# Tuning an antibody against a winged helix-turn-helix protein

The target is a winged helix-turn-helix domain-containing protein from Nitrosomonadales, possibly just one domain of it: MEKIKPISQRLRLLELVRLQPFTTLDARRMGIMNPAQRISELCKQGHPIDTIKTWRTDERGHAHYVAMYVWNPQQKRQGELWN

The starting binder is an antibody Fv: VH: QVQLVQSGAEVKKPGASVKVSCKASGYNITDYWLSWVRQAPGQGLEWMGVILPDGSTTYAQKLQGRVTMTTDTSTSTAYMELRSLRSDDTAVYYCARPFSGPRGVWGQGTTVTVSS VL: DIQMTQSPSSLSASVGDRVTITCRASEDVSGLLSWYQQKPGKAPKLLIYAVKYLATGVPSRFSGSGSGTDFTLTISSLQPEDFATYYCQQNHYRSTFGQGTKLEIK

Computed backbone of the complex, before any changes:
Amino acid sequence: MEKIKPISQRLRLLELVRLQPFTTLDARRMGIMNPAQRISELCKQGHPIDTIKTWRTDERGHAHYVAMYVWNPQQKRQGELWN
Amino acid sequence: QVQLVQSGAEVKKPGASVKVSCKASGYNITDYWLSWVRQAPGQGLEWMGVILPDGSTTYAQKLQGRVTMTTDTSTSTAYMELRSLRSDDTAVYYCARPFSGPRGVWGQGTTVTVSS
Amino acid sequence: DIQMTQSPSSLSASVGDRVTITCRASEDVSGLLSWYQQKPGKAPKLLIYAVKYLATGVPSRFSGSGSGTDFTLTISSLQPEDFATYYCQQNHYRSTFGQGTKLEIK
């Protein structure tokens, strides 16, 4: 499995998270083996990404405690919309 | 705006195969996950599967062995082939860029009719 | 596969009403739960993703809530354009849709 350079990994995860929620397992299927670090870098760049820890069962029935990444463009304004 | 344009309606006999195309404009089809969903007349939505940028796929269990999803980067086109057609495969078939963020994109739908 | 059961299958309501639709999963879906709106002859439109997050361009009268296996879509003040069929979808494992809820004008 070829490693993708960190800059390209950040760009791919940024595009993916804007399209749908995804977990650490999903990112690893794309060849991004440390998605948490890439997402942390994106968050430091100001991208509004929420991280939710959850249990996810793989196809073989094994449970994994993984991060799910969710795009939240209203991160600053969410309280204003949902009093 | 990004668009997904699907191939035209098909009429097939039981036992045949159908291959529906989904051409992306405004972006490269292989840059994002692409899902396929179908809807039989008067029925709800049925997820068929997903293809990832690396070409890997996950299919609905009901369709395992009968469906193949592929992409062609040179034409920015995705394909869904369903084999061994039955009458209960009659449906509108959609491709969709799976979306939970800015804006999702669905194709216009392709009607496949399976009749003897 | 994970079964998704919506309630009710249909309901009638008036403009201005508060409407709630529920979706129950046969097992935990880890918050990978979406809601879609579909009008006749049209492709479905994403409303809510990851239980509670509004998709781009979706009016704030739509909201989602829930956890584990039980989820709710709420329309706080029904508008004429909201009469449609609504589907929940889990994307935890081999995605599945609920059977749909048809929302009709009284």

The heavy chain (HC) mainly faces a helical stretch of the target that includes E15, L19, D26 and R29. The light chain (LC) lies along strands bearing D50, T54, R56, M68 and V70. Numbering is sequential along each chain, and residues without an HC or LC label belong to the target. All structures and binding outcomes here are computed predictions that experiments would have to confirm.

## The CDR2 loops

What does LC Y53R do to a site where tyrosine hydrogen-bonds to D50 and rests against V70 and N72?

The mutant ranks far worse than the starting design, and no reliable binding pose emerges. Arginine might seem a natural partner for D50, but a flexible, charged chain is probably a poor replacement for the ring lying on V70.

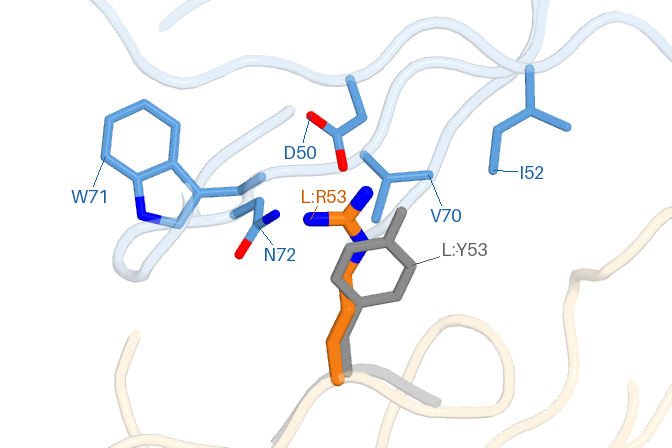
LC Y53R is laid onto the earlier design's pose near D50, V70 and N72, with the old side chain gray, the new one orange and target residues blue. The close-ups each come from a single predicted structure, whose polar contacts are dashed; a bond that most other predictions lack is treated as absent in the text.

How does HC L52Y fare, given that the leucine packs only against R29?

It ranks better and becomes the best design so far. The tyrosine keeps R29, adds packing and a hydrogen bond with D26, and nearby HC D54 gains a backbone bond to R29. These additions apparently outweigh the loss of CDR-H3 backbone bonds to R18 and L19.

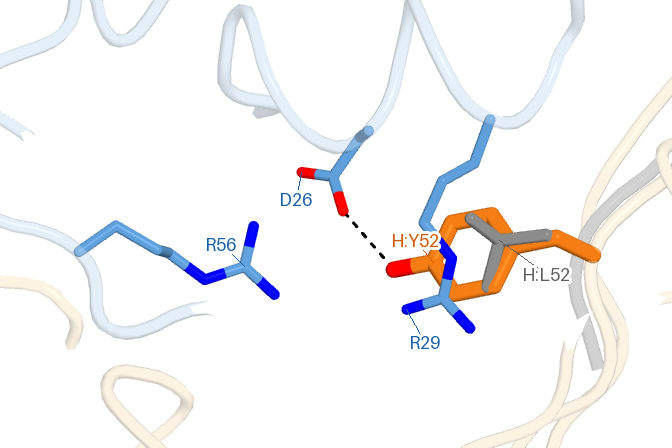
HC L52Y is shown with D26 and R29, the old binder laid onto the new pose.

## CDR-H1 and the surrounding loops

What happens when HC W33H, HC S100L and LC Y93L are combined? The tryptophan covers L16, Q20, F22, D26 and M30, the serine touches L19, and the tyrosine lies on T57, D58 and G61.

This mutant scores far below the best design so far and cannot be placed on the target with confidence. Shrinking two aromatic residues while enlarging a serine may disturb too much of the fit, but no single substitution can be blamed.

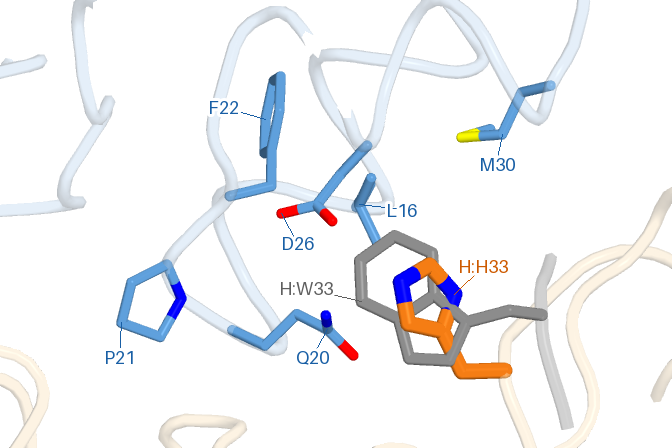
HC W33H is shown with L16, Q20, F22, D26 and M30.

And what of HC D31P, HC F99L and LC L32N? Here the aspartate forms a salt bridge with R12, the phenylalanine grazes L19 and Q20, and the LC leucine packs on R56 and M68.

The combination ranks worse. Proline gives up the salt bridge, HC L99 makes no lasting contact, and the asparagine keeps M68 but loses R56. The missing charge pair and reduced packing are both plausible causes.

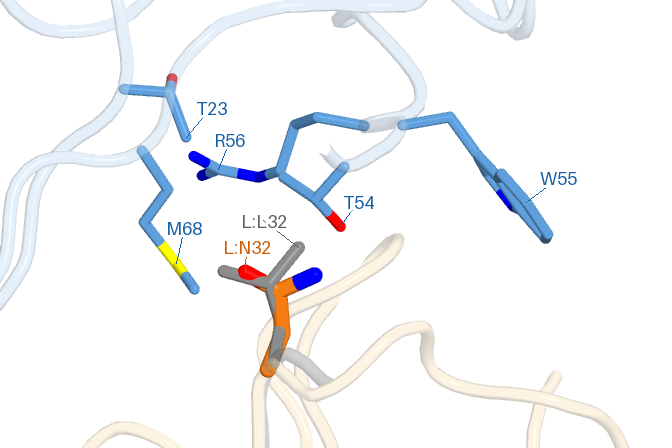
LC L32N is shown with T54, R56 and M68.

What is the effect of HC Y32F, where the tyrosine hydrogen-bonds to E15 and packs on E15 and L16?

The ranking is about the same, so tyrosine stays. Phenylalanine preserves the packing without the hydrogen bond, which suggests that the hydroxyl adds little.

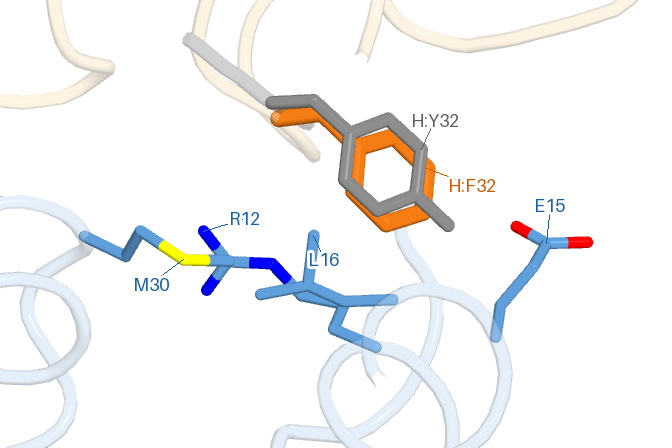
HC Y32F is shown with R12, E15, L16 and M30.

## CDR-L3 and contacts across the interface

How does the same exchange play out in LC Y93F, whose original ring lies against T57, D58 and G61?

It scores above the best design so far and is carried forward. Phenylalanine retains those contacts and adds E59, while HC S100 regains its backbone bond to L19. The tyrosine had no hydrogen bond to the target, so a plain ring may settle more easily on this turn between strands.

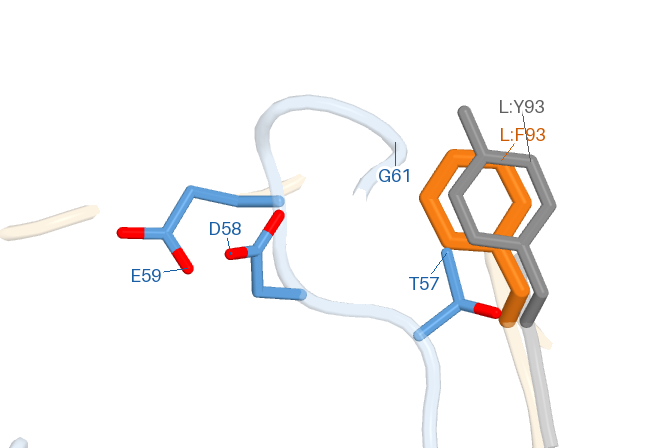
LC Y93F is shown with T57, D58, E59 and G61.

What follows from HC R97H, LC A50T and LC F93Q together? The arginine only brushes L19, the alanine sits loosely by P21, M68 and V70, and the phenylalanine spans T57, D58, E59 and G61.

The mutant ranks far worse, and its pose shifts. The threonine packs on V70 and the histidine remains peripheral, but the glutamine holds no stable contact and HC Y52 loses D26. Weakened contacts on both chains probably contribute, though the substitutions cannot be separated.

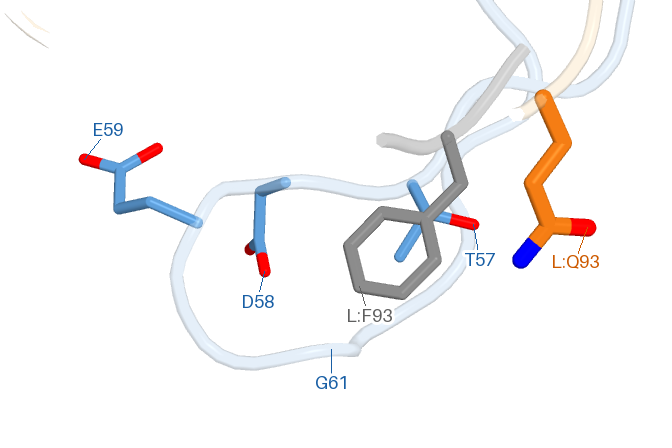
LC F93Q is shown with T57, D58, E59 and G61.

What about HC Y52S, at the tyrosine that hydrogen-bonds to D26 and packs on D26 and R29?

It scores below the best design so far. Serine hardly reaches R29 and misses D26, and the HC D54 backbone bond disappears. Together with the earlier leucine, this suggests that the position benefits from a hydroxyl held out on a large ring.

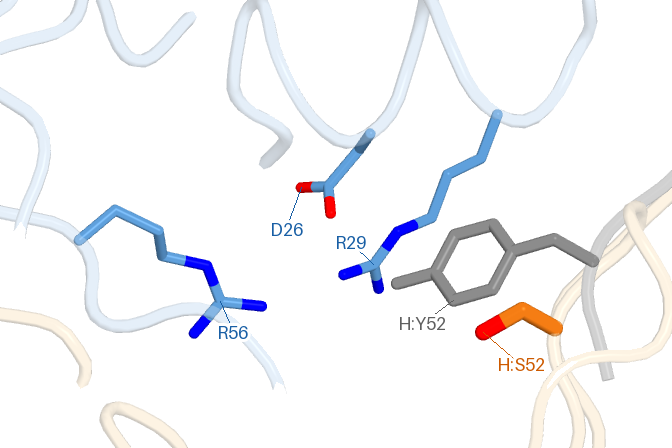
HC Y52S is shown with D26 and R29.

How do LC Y49F and LC F93T perform as a pair? The framework tyrosine packs on P21 and V70 and bonds to the W71 backbone, while the phenylalanine covers the turn from T57 to G61.

The pair ranks worse. LC F49 keeps its packing but loses the hydrogen bond, and LC T93 reaches only T57. Either loss could account for the decline.

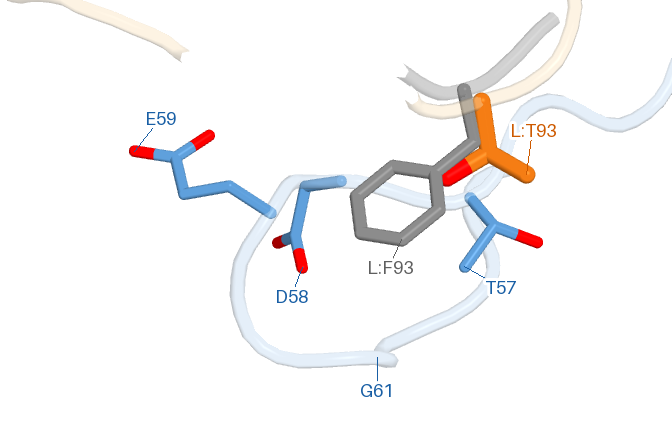
LC F93T is shown with T57, D58, E59 and G61.

What does LC F93R alone do where the ring meets T57, G61 and the acidic D58 and E59?

It scores far below the best design so far. Arginine touches only T57 and forms no salt bridge, while LC H92 loses its packing on T57 and HC S100 its backbone bond to L19. This turn seems to reward a flat surface more than an opposite charge.

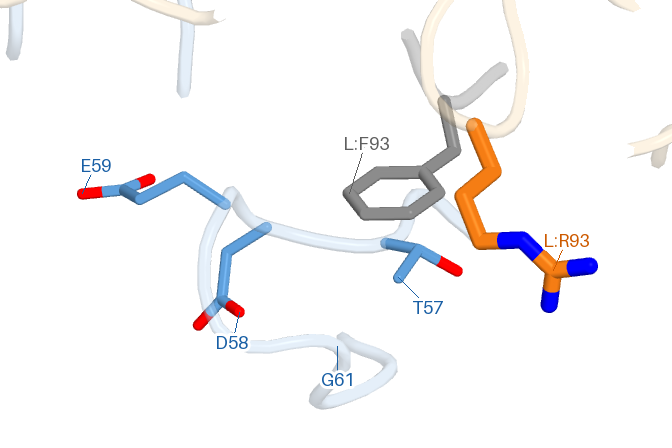
LC F93R is shown with T57, D58, E59 and G61.

## The CDR1 loops and their neighbors

What comes of HC Y27I, at a residue with no consistent target contact?

The mutant ranks about level with the best design so far and is not kept. Isoleucine also stays clear of the target, which likely explains the indifference.

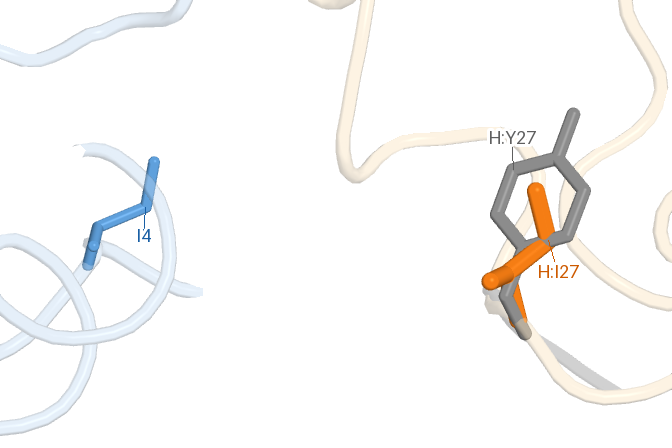
HC Y27I is shown with I4.

What does LC G31K change, given that the glycine scarcely touches M68?

It ranks better and is retained. Lysine packs on I52 and hydrogen-bonds to the K53 backbone, and neighboring LC S30 now bonds to T54 through its side chain instead of its backbone. The long side chain probably helps by reaching strand surface that glycine leaves uncovered.

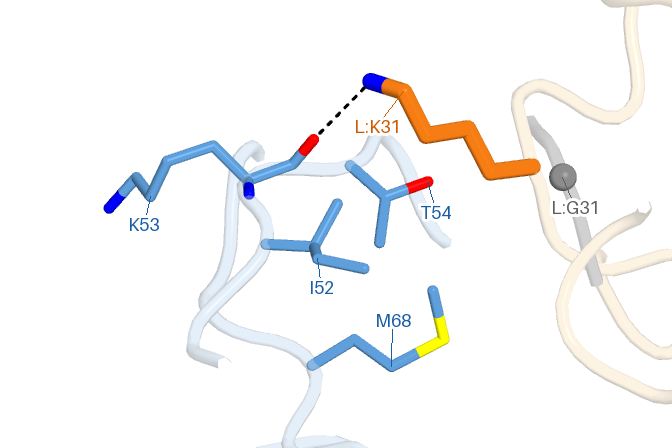
LC G31K is shown with I52, K53, T54 and M68.

Next door, how does LC S30L fare? The serine hydrogen-bonds to T54 and the W55 backbone, and packs on W55.

The mutant ranks far worse. Leucine still touches W55 and bonds to T54 through its backbone, but the hydroxyl's bonds are gone and LC K31 loses I52 and K53. A small polar residue appears to suit this strand edge and may help position its neighbor.

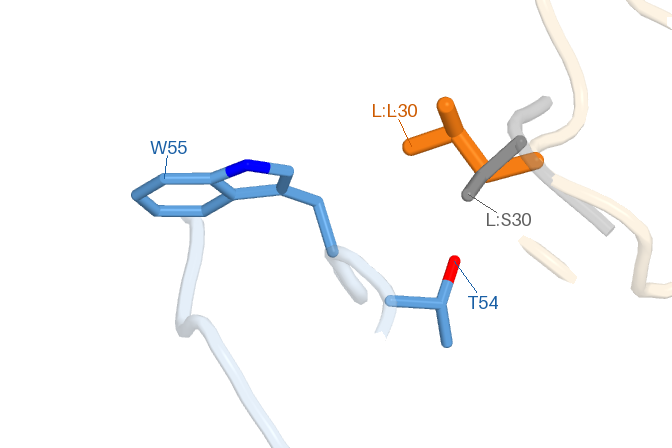
LC S30L is shown with T54 and W55.

What results from HC P98G with LC L32F, where the proline packs on Q20 and the leucine on R56 and M68?

This mutant scores above the best design so far, and both substitutions are kept. Glycine makes a backbone hydrogen bond to Q20, and phenylalanine extends the leucine's contacts to T23 and T54. HC Y32 and HC R97 also pack on L19. Broader coverage of the strands and a more pliable CDR-H3 may both help, but their shares are unknown.

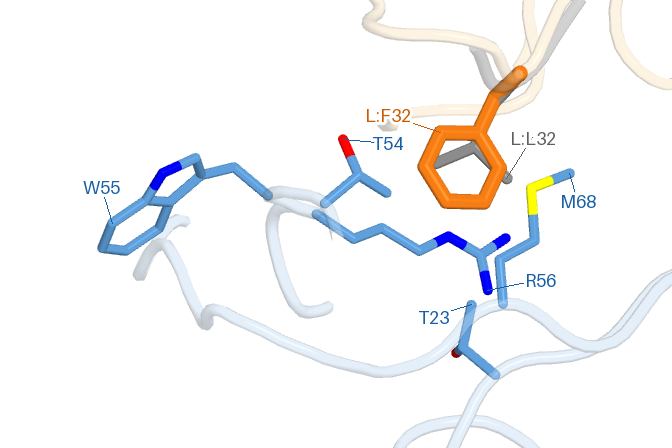
LC L32F is shown with T23, T54, R56 and M68.

How does LC K31R compare, now that the lysine's contact is its packing on I52?

It scores about the same, and lysine remains. Arginine only skims I52 and M68. Either long, basic side chain seems acceptable, though the contacts do not show why the looser packing costs nothing.

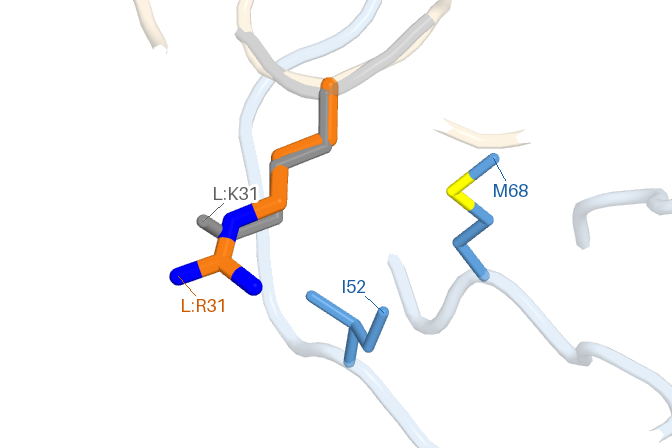
LC K31R is shown with I52 and M68.

What happens with HC W33P, HC F99T and LC H92N? The tryptophan packs on L16, Q20, D26 and M30, and the phenylalanine grazes Q20. The histidine packs on R56 and hydrogen-bonds to T57 and the W55 backbone.

The mutant ranks better, and all three substitutions are carried forward. Proline keeps only L16, and threonine barely reaches L19. The asparagine bonds to T57 and its backbone, and to R56 through its own backbone. Meanwhile HC Y32 spreads onto R12 and M30, and HC R97 gains a salt bridge with E15. These new contacts may compensate for the tryptophan, although no substitution can be credited individually.

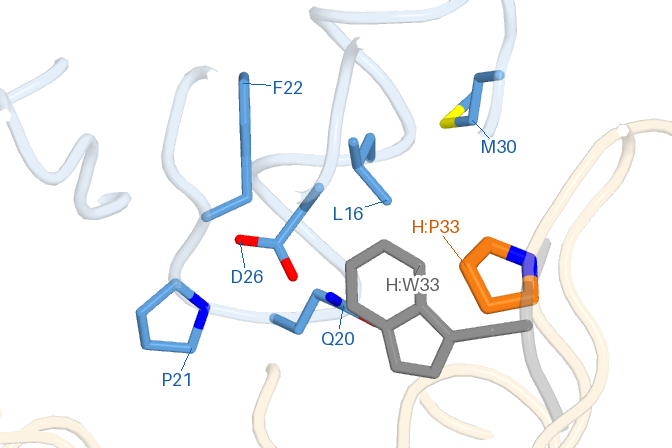
HC W33P is shown with L16, Q20, D26 and M30.

## The resulting interface

The best design overall carries HC W33P, L52Y, P98G and F99T, plus LC G31K, L32F, H92N and Y93F. It ranks far better than the start and has a confidently predicted interface.

Its sequence is: VH: QVQLVQSGAEVKKPGASVKVSCKASGYNITDYPLSWVRQAPGQGLEWMGVIYPDGSTTYAQKLQGRVTMTTDTSTSTAYMELRSLRSDDTAVYYCARGTSGPRGVWGQGTTVTVSS VL: DIQMTQSPSSLSASVGDRVTITCRASEDVSKFLSWYQQKPGKAPKLLIYAVKYLATGVPSRFSGSGSGTDFTLTISSLQPEDFATYYCQQNNFRSTFGQGTKLEIK

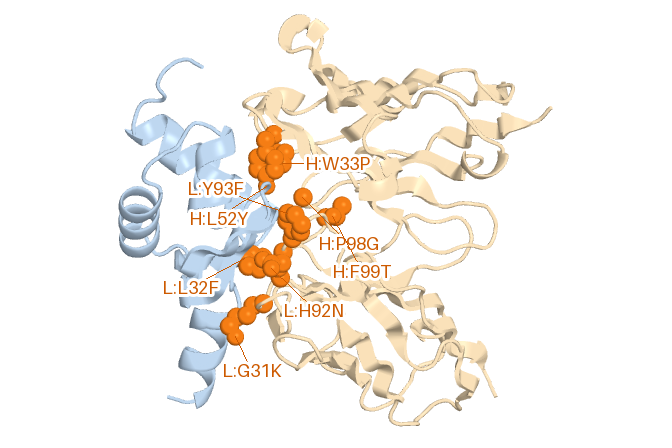
The whole final complex shows the target in pale blue and the binder in pale orange, with side chains that differ from the start as orange spheres.

What does this target want from a binder?

On the helical side, the predictions favor tyrosine at HC 52 to engage D26 and R29, and tolerate either tyrosine or phenylalanine at HC 32 against E15. The final model also pairs HC D31 with R12, and HC R97 and HC R103 with E15, although these salt bridges are not tested in isolation.

On the strands, they favor phenylalanine at LC 93 over the T57 to G61 turn, tyrosine at LC 53 by D50 and V70, a small hydrogen-bonding serine at LC 30, and lysine or arginine at LC 31 near I52. Support for LC Y49, LC F32, LC N92, HC P33, HC G98 and HC T99 comes only from combined substitutions.

The predictions argue against shortening HC Y52, putting a bulky hydrophobic residue at LC 30, or trading the rings at LC 53 and LC 93 for arginine, even with acidic target residues close by.